Substitutions in a nanobody modelled against ribosomal protein uL29

A phenylalanine projects from a helix of the target, flanked by glutamates and lysines. The target is large ribosomal subunit protein uL29 from the TACK group of archaea, and the binder is a nanobody (VHH). Every structure and every binding outcome described here is computed, not measured.

Target: MPSKKVEELRGMTNEELMERLKEVEKEFFLMEAKRLMGAAEKIHLNKALRREKARILTILRERGIKL

Starting binder: QVQLQESGGGLVQAGGSLRLSCAASGRTSSIDTMGWFRQAPGKEREFVAAITIGLGITNYADSVKGRFTISRDNAKNTVYLQMNSLKPEDTAVYYCAALVPITPDSSKMYWGQGTQVTVSS

Computed backbone of the complex, before any changes:
């Protein structure tokens, strides 16, 4: 059974998925910058963001969106 | 493993423009995202803009949207920050940063030395 997060993503339009991808990229970049400047407790969030990025890209590919 | 060199900072009057450059060297093929942060005296370093190297996805801080544009030249491993309509509030040291994934669960951020931008009234 797909996870609740995957089902939420599959309910989004292509435009919503692209906007979410943009947010994930920003959050990842900011989190890594903050982690290295002394806010290092976010290691699990880093992994979650990478998974979400991979899921979004998979869904877009299934829908025929070439990136 | 990655070294970053900023250039293009300087003194400019309000309303003016500057273009910052950040050249990456070393193991540049592993860079996921490059971007800019800035730090004014007495303030925390804050995000300005970022661009992903693969897909070219850009992000901006709200305070610079519409005035700043980040772009890249992958052949030169260089990113640019075009800063238009500059305000005294944009005065800061601007730092280039590059994000390199190491494992699925970890990454490393490389920083440049910074370049000063001063916007006078």
């Amino acid at each position: 059974m797909p996870s609740k997060k995957v089902e939420e993503l599959r309910g989004m339009t292509n435009e919503e998925l692209m906007e979410r991808l943009k947010e994930v990229e920003k959050e990842f970049f900011l989190m890594e910058a903050k982690r290295l400047m002394g806010a290092a407790e976010k290691i699990h969030l880093n992994k979650a963001l990478r998974r979400e990025k991979a899921r979004i890209l998979t869904i877009l590919r299934e829908r025929g969106i070439k990136l | 493993q990655v070294q970053l060199q900023e250039s293009g900072g300087g003194l400019v009057q309000a309303g003016g423009s500057l273009r910052l450059s950040c050249a990456a060297s070393g193991r540049t093929s592993s860079i996921d995202t490059m971007g800019w942060f800035r730090q004014a005296p007495g303030k925390e370093r804050e995000f300005v803009a970022a661009i992903t190297i693969g897909l070219g996805i850009t992000n901006y801080a709200d305070s610079v949207k519409g005035r700043f544009t980040i772009s890249r030249d992958n052949a030169k491993n260089t990113v640019y920050l075009q800063m238009n309509s500059l305000k005294p509030e944009d005065t800061a040291v601007y730092y280039c940063a590059a994000l390199v994934p190491i494992t699925p669960d970890s990454s490393k951020m490389y920083w440049g030395q910074g370049t000063q931008v001063t916007v006078s009234s």

Residues are numbered sequentially along each chain, without an antibody numbering scheme. The phenylalanine is target Phe29, and the starting binder meets it with all three CDR loops and with framework residues Phe37 and Phe47. Each mutant is made from the current lead, the best design so far, and compared with it. Substitutions are always in the binder.

Mutant 1. Ile57Val/Asp105Gly shortens a CDR2 residue that lies against target Leu21 and Lys22 and removes a CDR3 side chain that touches target Lys47. Carrying the pair, the binder is predicted to attach less firmly. No reliable complex emerges. Lost nonpolar surface or a looser CDR3 could be responsible, and the starting design remains the lead.

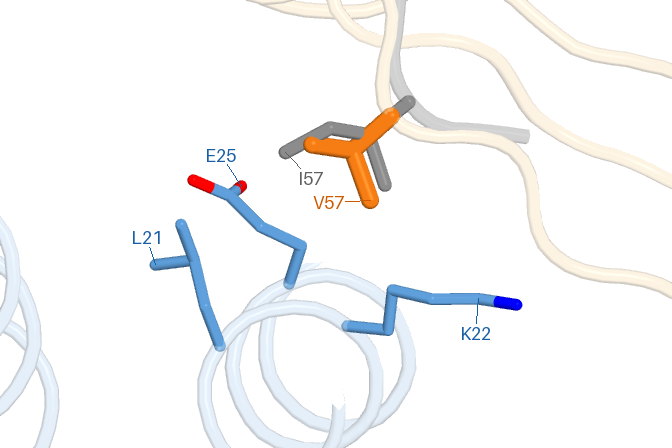
Ile57Val beside target Leu21, Lys22 and Glu25, with the old side chain gray, the new one orange and target residues blue. Throughout, dashed lines are the polar contacts of just the one model drawn; the text counts only contacts that most of the models share.

Mutant 2. Asp32Lys reverses a CDR1 charge that forms a salt bridge with target Lys53 but sits near the like charge of target Glu25. The mutant is predicted to be far better and becomes the current lead. Lys32 rests against target Phe28, while binder Asp105 gains a salt bridge to target Arg50. Relief of the repulsion from Glu25 may outweigh both the new proximity to Lys53 and the loss of several contacts, including a hydrogen bond from binder Ser107 to target Glu32.

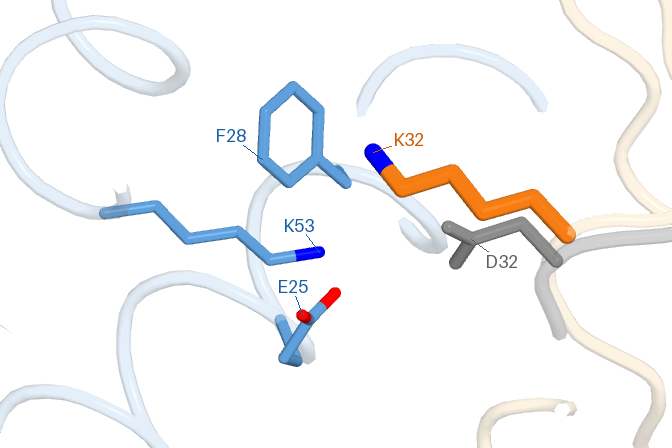
Asp32Lys with target Glu25, Phe28 and Lys53.

Mutant 3. Ser107Tyr enlarges a small CDR3 residue that touches target Glu32. Predicted affinity falls sharply. The tyrosine reaches target Phe28 and Asn46 as well, but binder Thr58 loses its backbone hydrogen bond to target Lys22. The ring may fit only by shifting the whole binder.

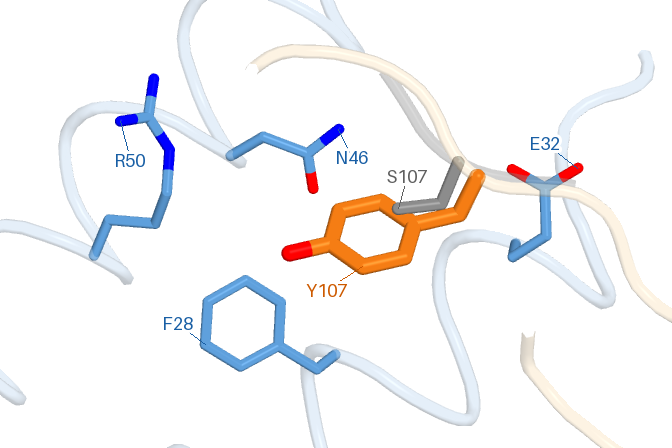
Ser107Tyr with target Phe28, Glu32, Asn46 and Arg50.

Mutant 4. Thr33Tyr/Pro104Ser changes a CDR1 residue lying on target Phe29 and a CDR3 proline whose backbone hydrogen-bonds to target Asn46 and Arg50. With both, the binder is expected to hold much less firmly. Its position on the target becomes uncertain. Crowding at Phe29 and loss of the proline's rigidity are both plausible causes.

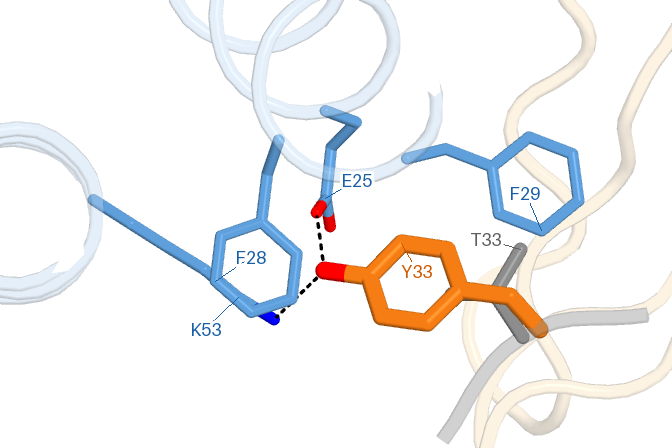
Thr33Tyr with target Glu25, Phe28, Phe29 and Lys53.

Mutant 5. Thr58Ser removes a methyl group from the CDR2 residue whose backbone bonds to target Lys22. Against the current lead, the prediction is far worse. Ser58 only grazes Lys22. The branched threonine may hold the backbone in position for that bond, although the contacts hardly explain so large an effect.

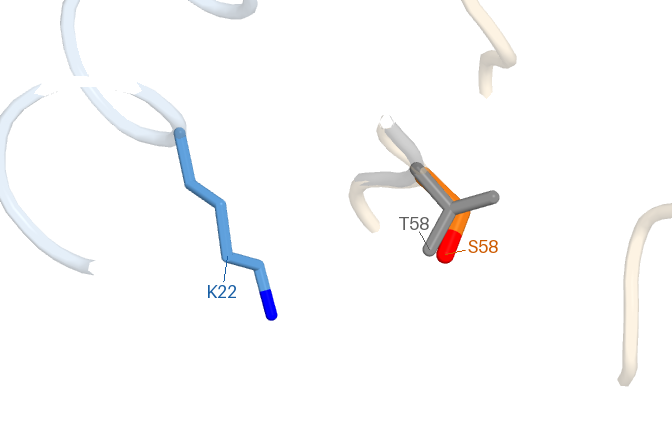
Thr58Ser with target Lys22.

Mutant 6. Asp105Ser/Ser107Thr alters two CDR3 residues. Asp105 forms salt bridges with target Lys47 and Arg50 and also contacts target Ile43 and Asn46, while Ser107 touches target Glu32. Computed affinity decreases greatly. Thr107 gains a hydrogen bond to Glu32, but Ser105 makes almost no contact and the binder's Thr58 bond is lost. Removing the negative charge from a basic patch is the likelier cause.

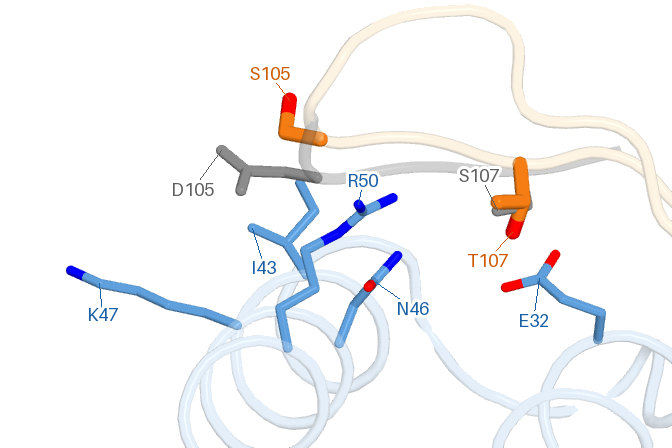
Asp105Ser/Ser107Thr with target Glu32, Ile43, Asn46, Lys47 and Arg50.

Mutant 7. Thr33Ile replaces the hydroxyl of the CDR1 threonine on target Phe29 with an ethyl group. The binder is predicted to attach far less firmly, and no dependable binding mode is found. Because this substitution stands alone, it suggests that the position needs threonine's small size or its polarity, even beside an aromatic ring.

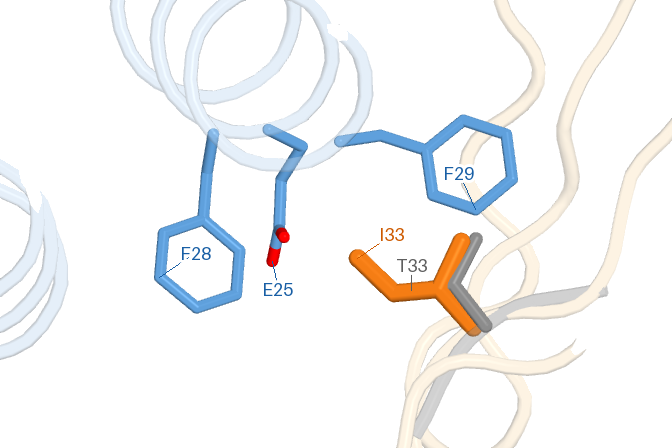
Thr33Ile with target Glu25, Phe28 and Phe29.

Mutant 8. Leu99Met/Pro101Gly changes a CDR3 leucine lying across target Phe28, Phe29 and Glu32, and a proline with no stable target contact. The mutant is computed to be better and becomes the current lead. Met99 keeps the same partners, and Gly101 also makes no lasting contact. Binder Lys32 moves away from target Phe28 and Lys53. Added flexibility may let the loop settle and ease that repulsion, but neither substitution can be credited alone.

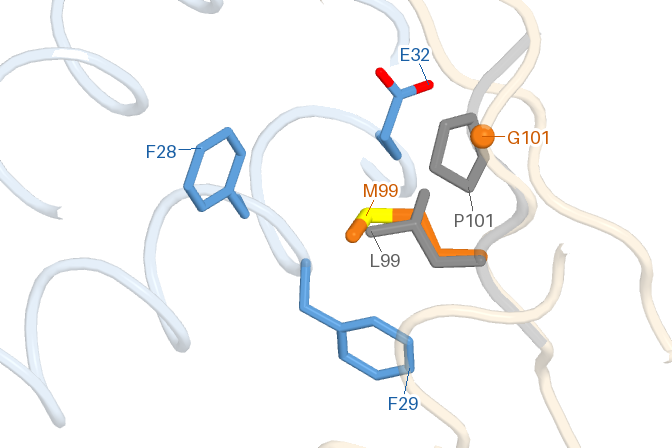
Leu99Met/Pro101Gly with target Phe28, Phe29 and Glu32.

Mutant 9. Met99Arg/Ser107Thr puts a positive charge in place of the methionine on target Phe28, Phe29 and Glu32, and adds a methyl group to the serine touching Glu32. Predicted affinity increases, and the pair is carried forward. Arg99 preserves the packing and adds a salt bridge to target Glu25, Thr107 hydrogen-bonds to Glu32, and binder Ala97 now meets Phe29. Arginine plausibly suits a site where aromatic rings lie between acids, though either substitution may contribute.

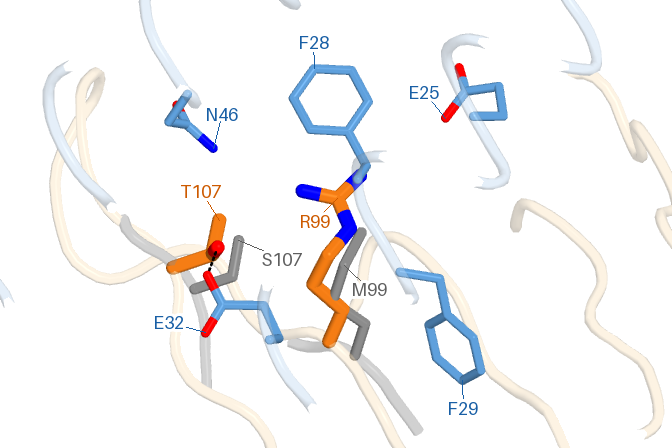
Met99Arg/Ser107Thr with target Glu25, Phe28, Phe29, Glu32 and Asn46.

Mutant 10. Met109Tyr replaces a flexible CDR3 side chain that covers target Phe29, Glu32 and Ala33. Carrying it, the binder is expected to attach much more weakly. Tyr109 hydrogen-bonds to the backbone of target Phe28 and Phe29 but leaves Ala33, and the hydrogen bonds of binder Thr58 and Thr107 disappear. The rigid ring seems to disturb more than it adds.

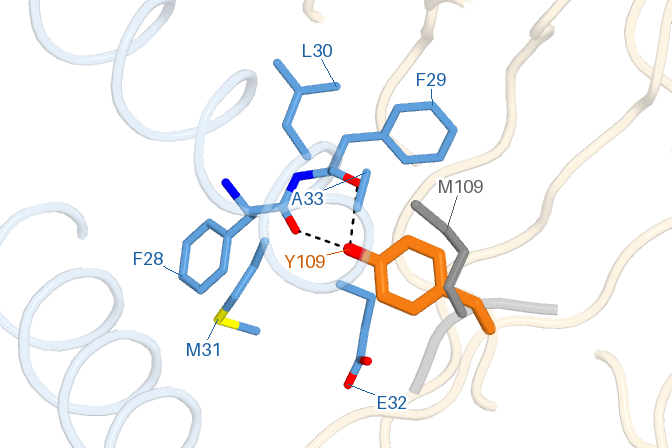
Met109Tyr with target Phe28, Phe29, Leu30, Met31, Glu32 and Ala33.

Mutant 11. Arg99Glu/Met109Thr reverses the charge paired with target Glu25 and shortens the side chain over target Phe29, Glu32 and Ala33. The predicted result is far worse than the current lead, with no convincing complex. A glutamate between Glu25 and Glu32 should be repelled, and threonine probably covers less of the helix.

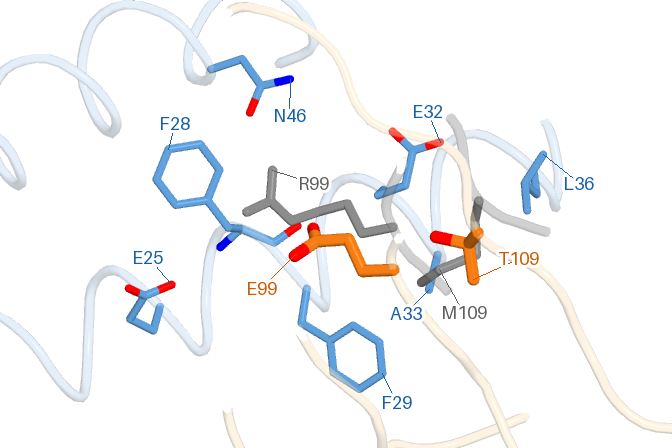
Arg99Glu/Met109Thr with target Glu25, Phe28, Phe29, Glu32, Ala33, Leu36 and Asn46.

Mutant 12. Ala97Val/Thr107Trp enlarges two CDR3 residues, one touching target Phe29 and the other bonded to target Glu32. Modelled affinity drops steeply. Val97 stays on Phe29, and Trp107 keeps a bond to Glu32 while reaching target Met31, Lys42, Ile43 and Asn46. New polar contacts form elsewhere, but binder Phe37 leaves target Leu30 and binder Asp105 leaves target Lys47. As with Tyr107, bulk may displace the binder, although the valine could share the blame.

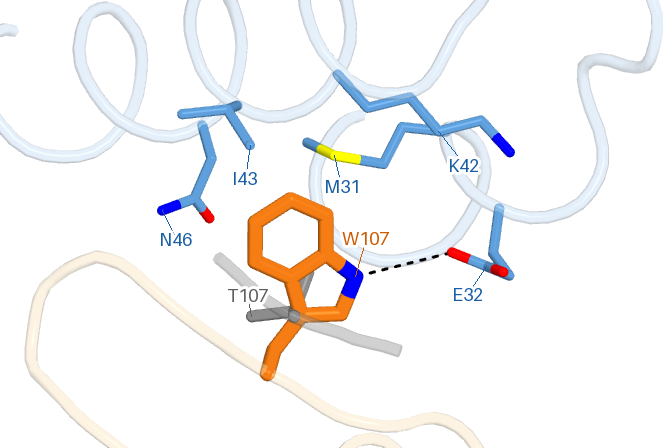
Thr107Trp with target Met31, Glu32, Lys42, Ile43 and Asn46.

Mutant 13. Ala50Leu extends a CDR2 residue in contact with target Phe29. The binder is predicted to attach about as firmly as before, so the lead is unchanged. Leu50 also meets target Glu25 and Lys26, and binder Leu55 reaches target Leu57, but the binder's Thr58 bond is lost. These gains and losses may cancel.

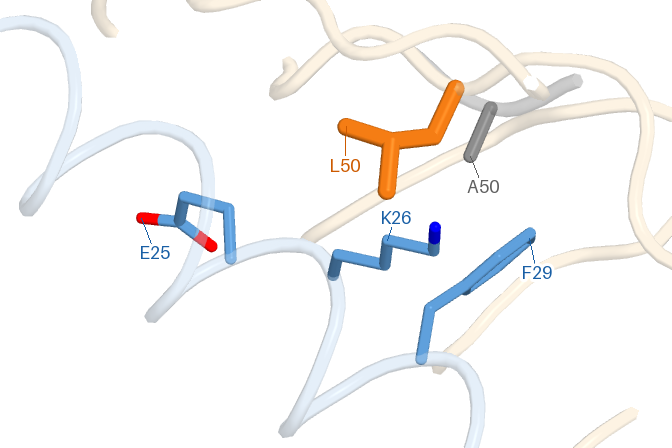
Ala50Leu with target Glu25, Lys26 and Phe29.

Mutant 14. Asn59Ile/Arg99Lys replaces a CDR2 amide that hydrogen-bonds to the backbone of target Lys22, and the arginine paired with target Glu25. Compared with the current lead, the mutant is computed to be far worse. Ile59 lies against target Glu25 and Lys26 but cannot make that bond, and binder Thr58 also releases Lys22. Lys99 touches target Phe29 and Glu32 but misses Glu25 and Phe28, so positive charge alone does not appear to reproduce arginine's contacts. Either change could account for the decline.

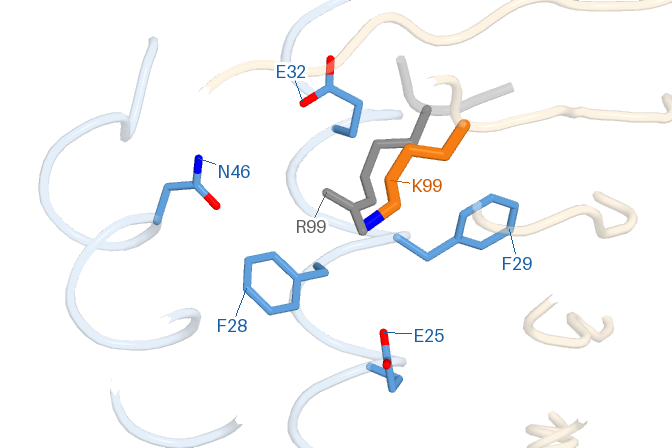
Arg99Lys with target Glu25, Phe28, Phe29, Glu32 and Asn46.

Mutant 15. Ala97Leu/Pro104Gln changes the alanine on target Phe29 and the proline whose backbone bonds to target Arg50. Predicted affinity decreases. Both interactions persist, and Gln104 adds packing against Arg50, so the contacts do not explain the result. Crowding or a less rigid loop is possible.

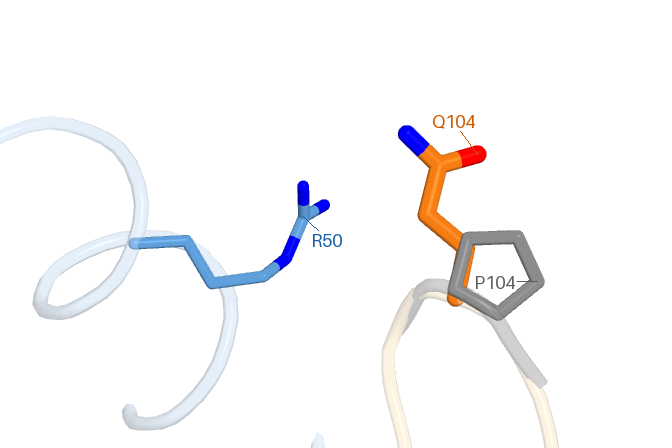
Pro104Gln with target Arg50.

Mutant 16. Gly35Asn/Ala97Gly adds a side chain where a CDR1 glycine just brushes target Phe29 and removes the methyl group touching the same ring. The binder is expected to attach far less firmly, and it cannot be placed reliably. The asparagine may intrude on the space for Phe29 while the new glycine withdraws support.

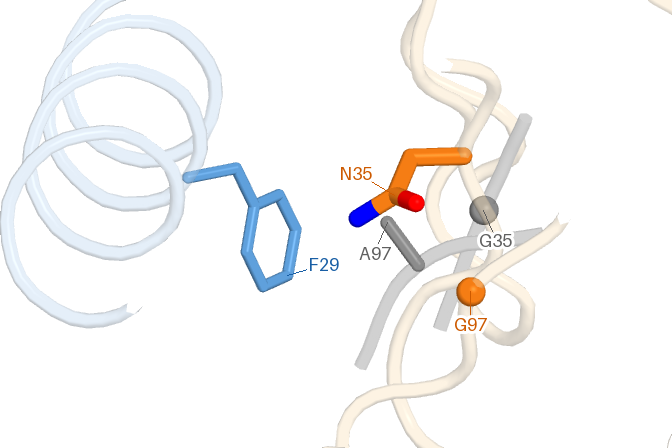
Gly35Asn/Ala97Gly with target Phe29.

Mutant 17. Thr33Leu/Asp105Asn enlarges the threonine on target Phe29 and neutralizes the aspartate that touches target Lys47 and pairs with target Arg50. The prediction is far worse than for the current lead, and no trustworthy complex forms. This fits earlier losses with larger residues at binder position 33 and uncharged ones at 105, without separating the two.

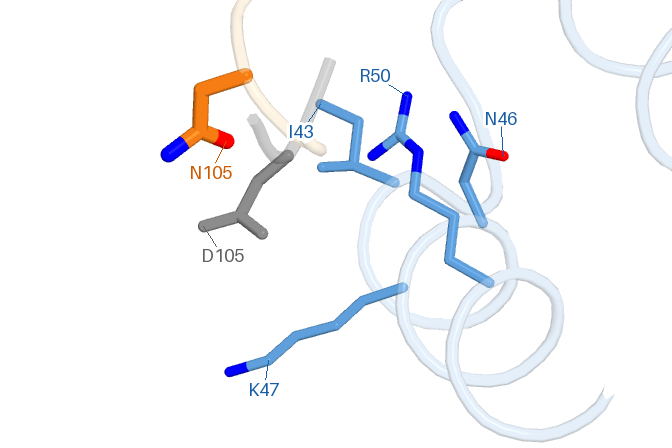
Asp105Asn with target Ile43, Asn46, Lys47 and Arg50.

Mutant 18. Thr33Ile/Arg99Leu places hydrophobic residues at two positions on target Phe29, the second of which also pairs with target Glu25. Computed affinity falls greatly, and the binding mode is unresolved. Leucine cannot form the salt bridge, but it supported a complex in earlier leads, so Ile33 may be sufficient cause, as in mutant 7.

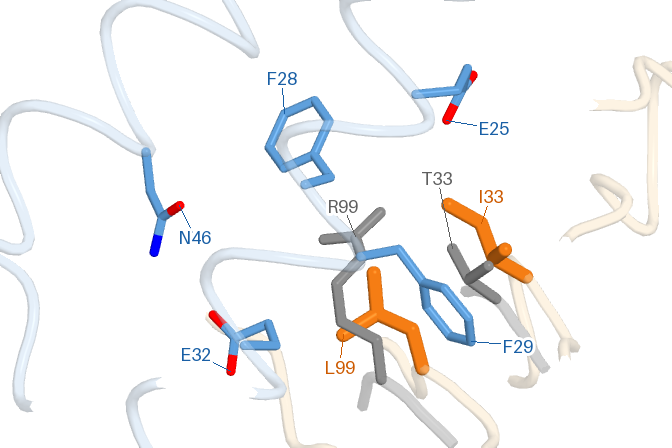
Thr33Ile/Arg99Leu with target Glu25, Phe28, Phe29, Glu32 and Asn46.

Mutant 19. Thr52Asn/Ala97Leu changes a CDR2 threonine lying against target Glu25 and the alanine on target Phe29. Carrying both, the binder is predicted to attach much less firmly. Asn52 gains a hydrogen bond to Glu25 and Leu97 stays on Phe29, so the contacts offer no explanation. Leu97, shared with mutant 15, is suspect but is never tested alone.

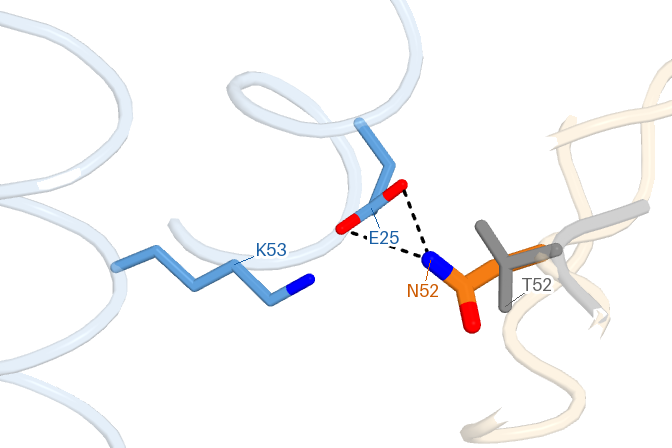
Thr52Asn with target Glu25 and Lys53.

The best design overall is mutant 9, which differs from the start by Asp32Lys/Leu99Arg/Pro101Gly/Ser107Thr. Its interface is modelled with confidence, and it is predicted to bind far better than the starting design.

Final binder: QVQLQESGGGLVQAGGSLRLSCAASGRTSSIKTMGWFRQAPGKEREFVAAITIGLGITNYADSVKGRFTISRDNAKNTVYLQMNSLKPEDTAVYYCAARVGITPDSTKMYWGQGTQVTVSS

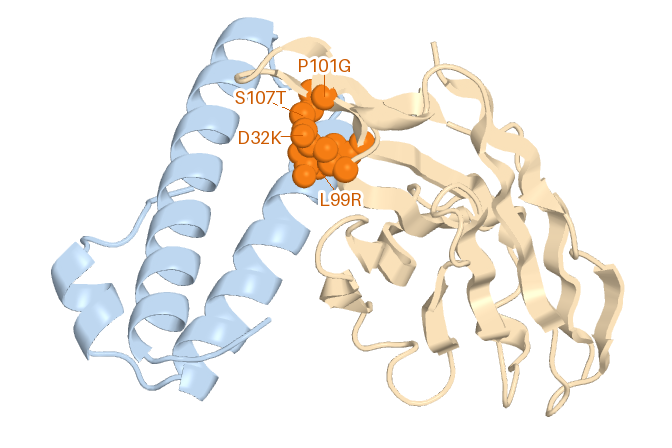
The whole final complex, with the target pale blue, the binder pale orange and side chains that differ from the start as orange spheres.

The predictions favor a binder that encloses target Phe29 closely. Framework Phe37 and Phe47 supply aromatic surface, flexible Met109 and framework Trp111 cover target Ala33, and small residues at binder positions 33, 35 and 97 leave room for the ring. Binder position 50 tolerates leucine without predicted gain.

Around this core, they favor matched charges and compact polar groups. Near target Glu25, the binder does better with lysine than aspartate at position 32, and the best design pairs that glutamate with Arg99. Binder Asp105 faces target Lys47 and Arg50, Thr107 bonds to target Glu32, and Ile57, Thr58 and Asn59 hold the helix around target Lys22. The support for binder positions 35, 57, 59, 97, 99 and 105, and for threonine at 107, comes from paired substitutions and is less certain.

The predictions argue against larger residues at binder position 33, aromatic rings at 107 or 109, serine at 58, an acid at 99 and loss of the acid at 105. At this site, new contacts often bring no predicted benefit when they displace those already in place.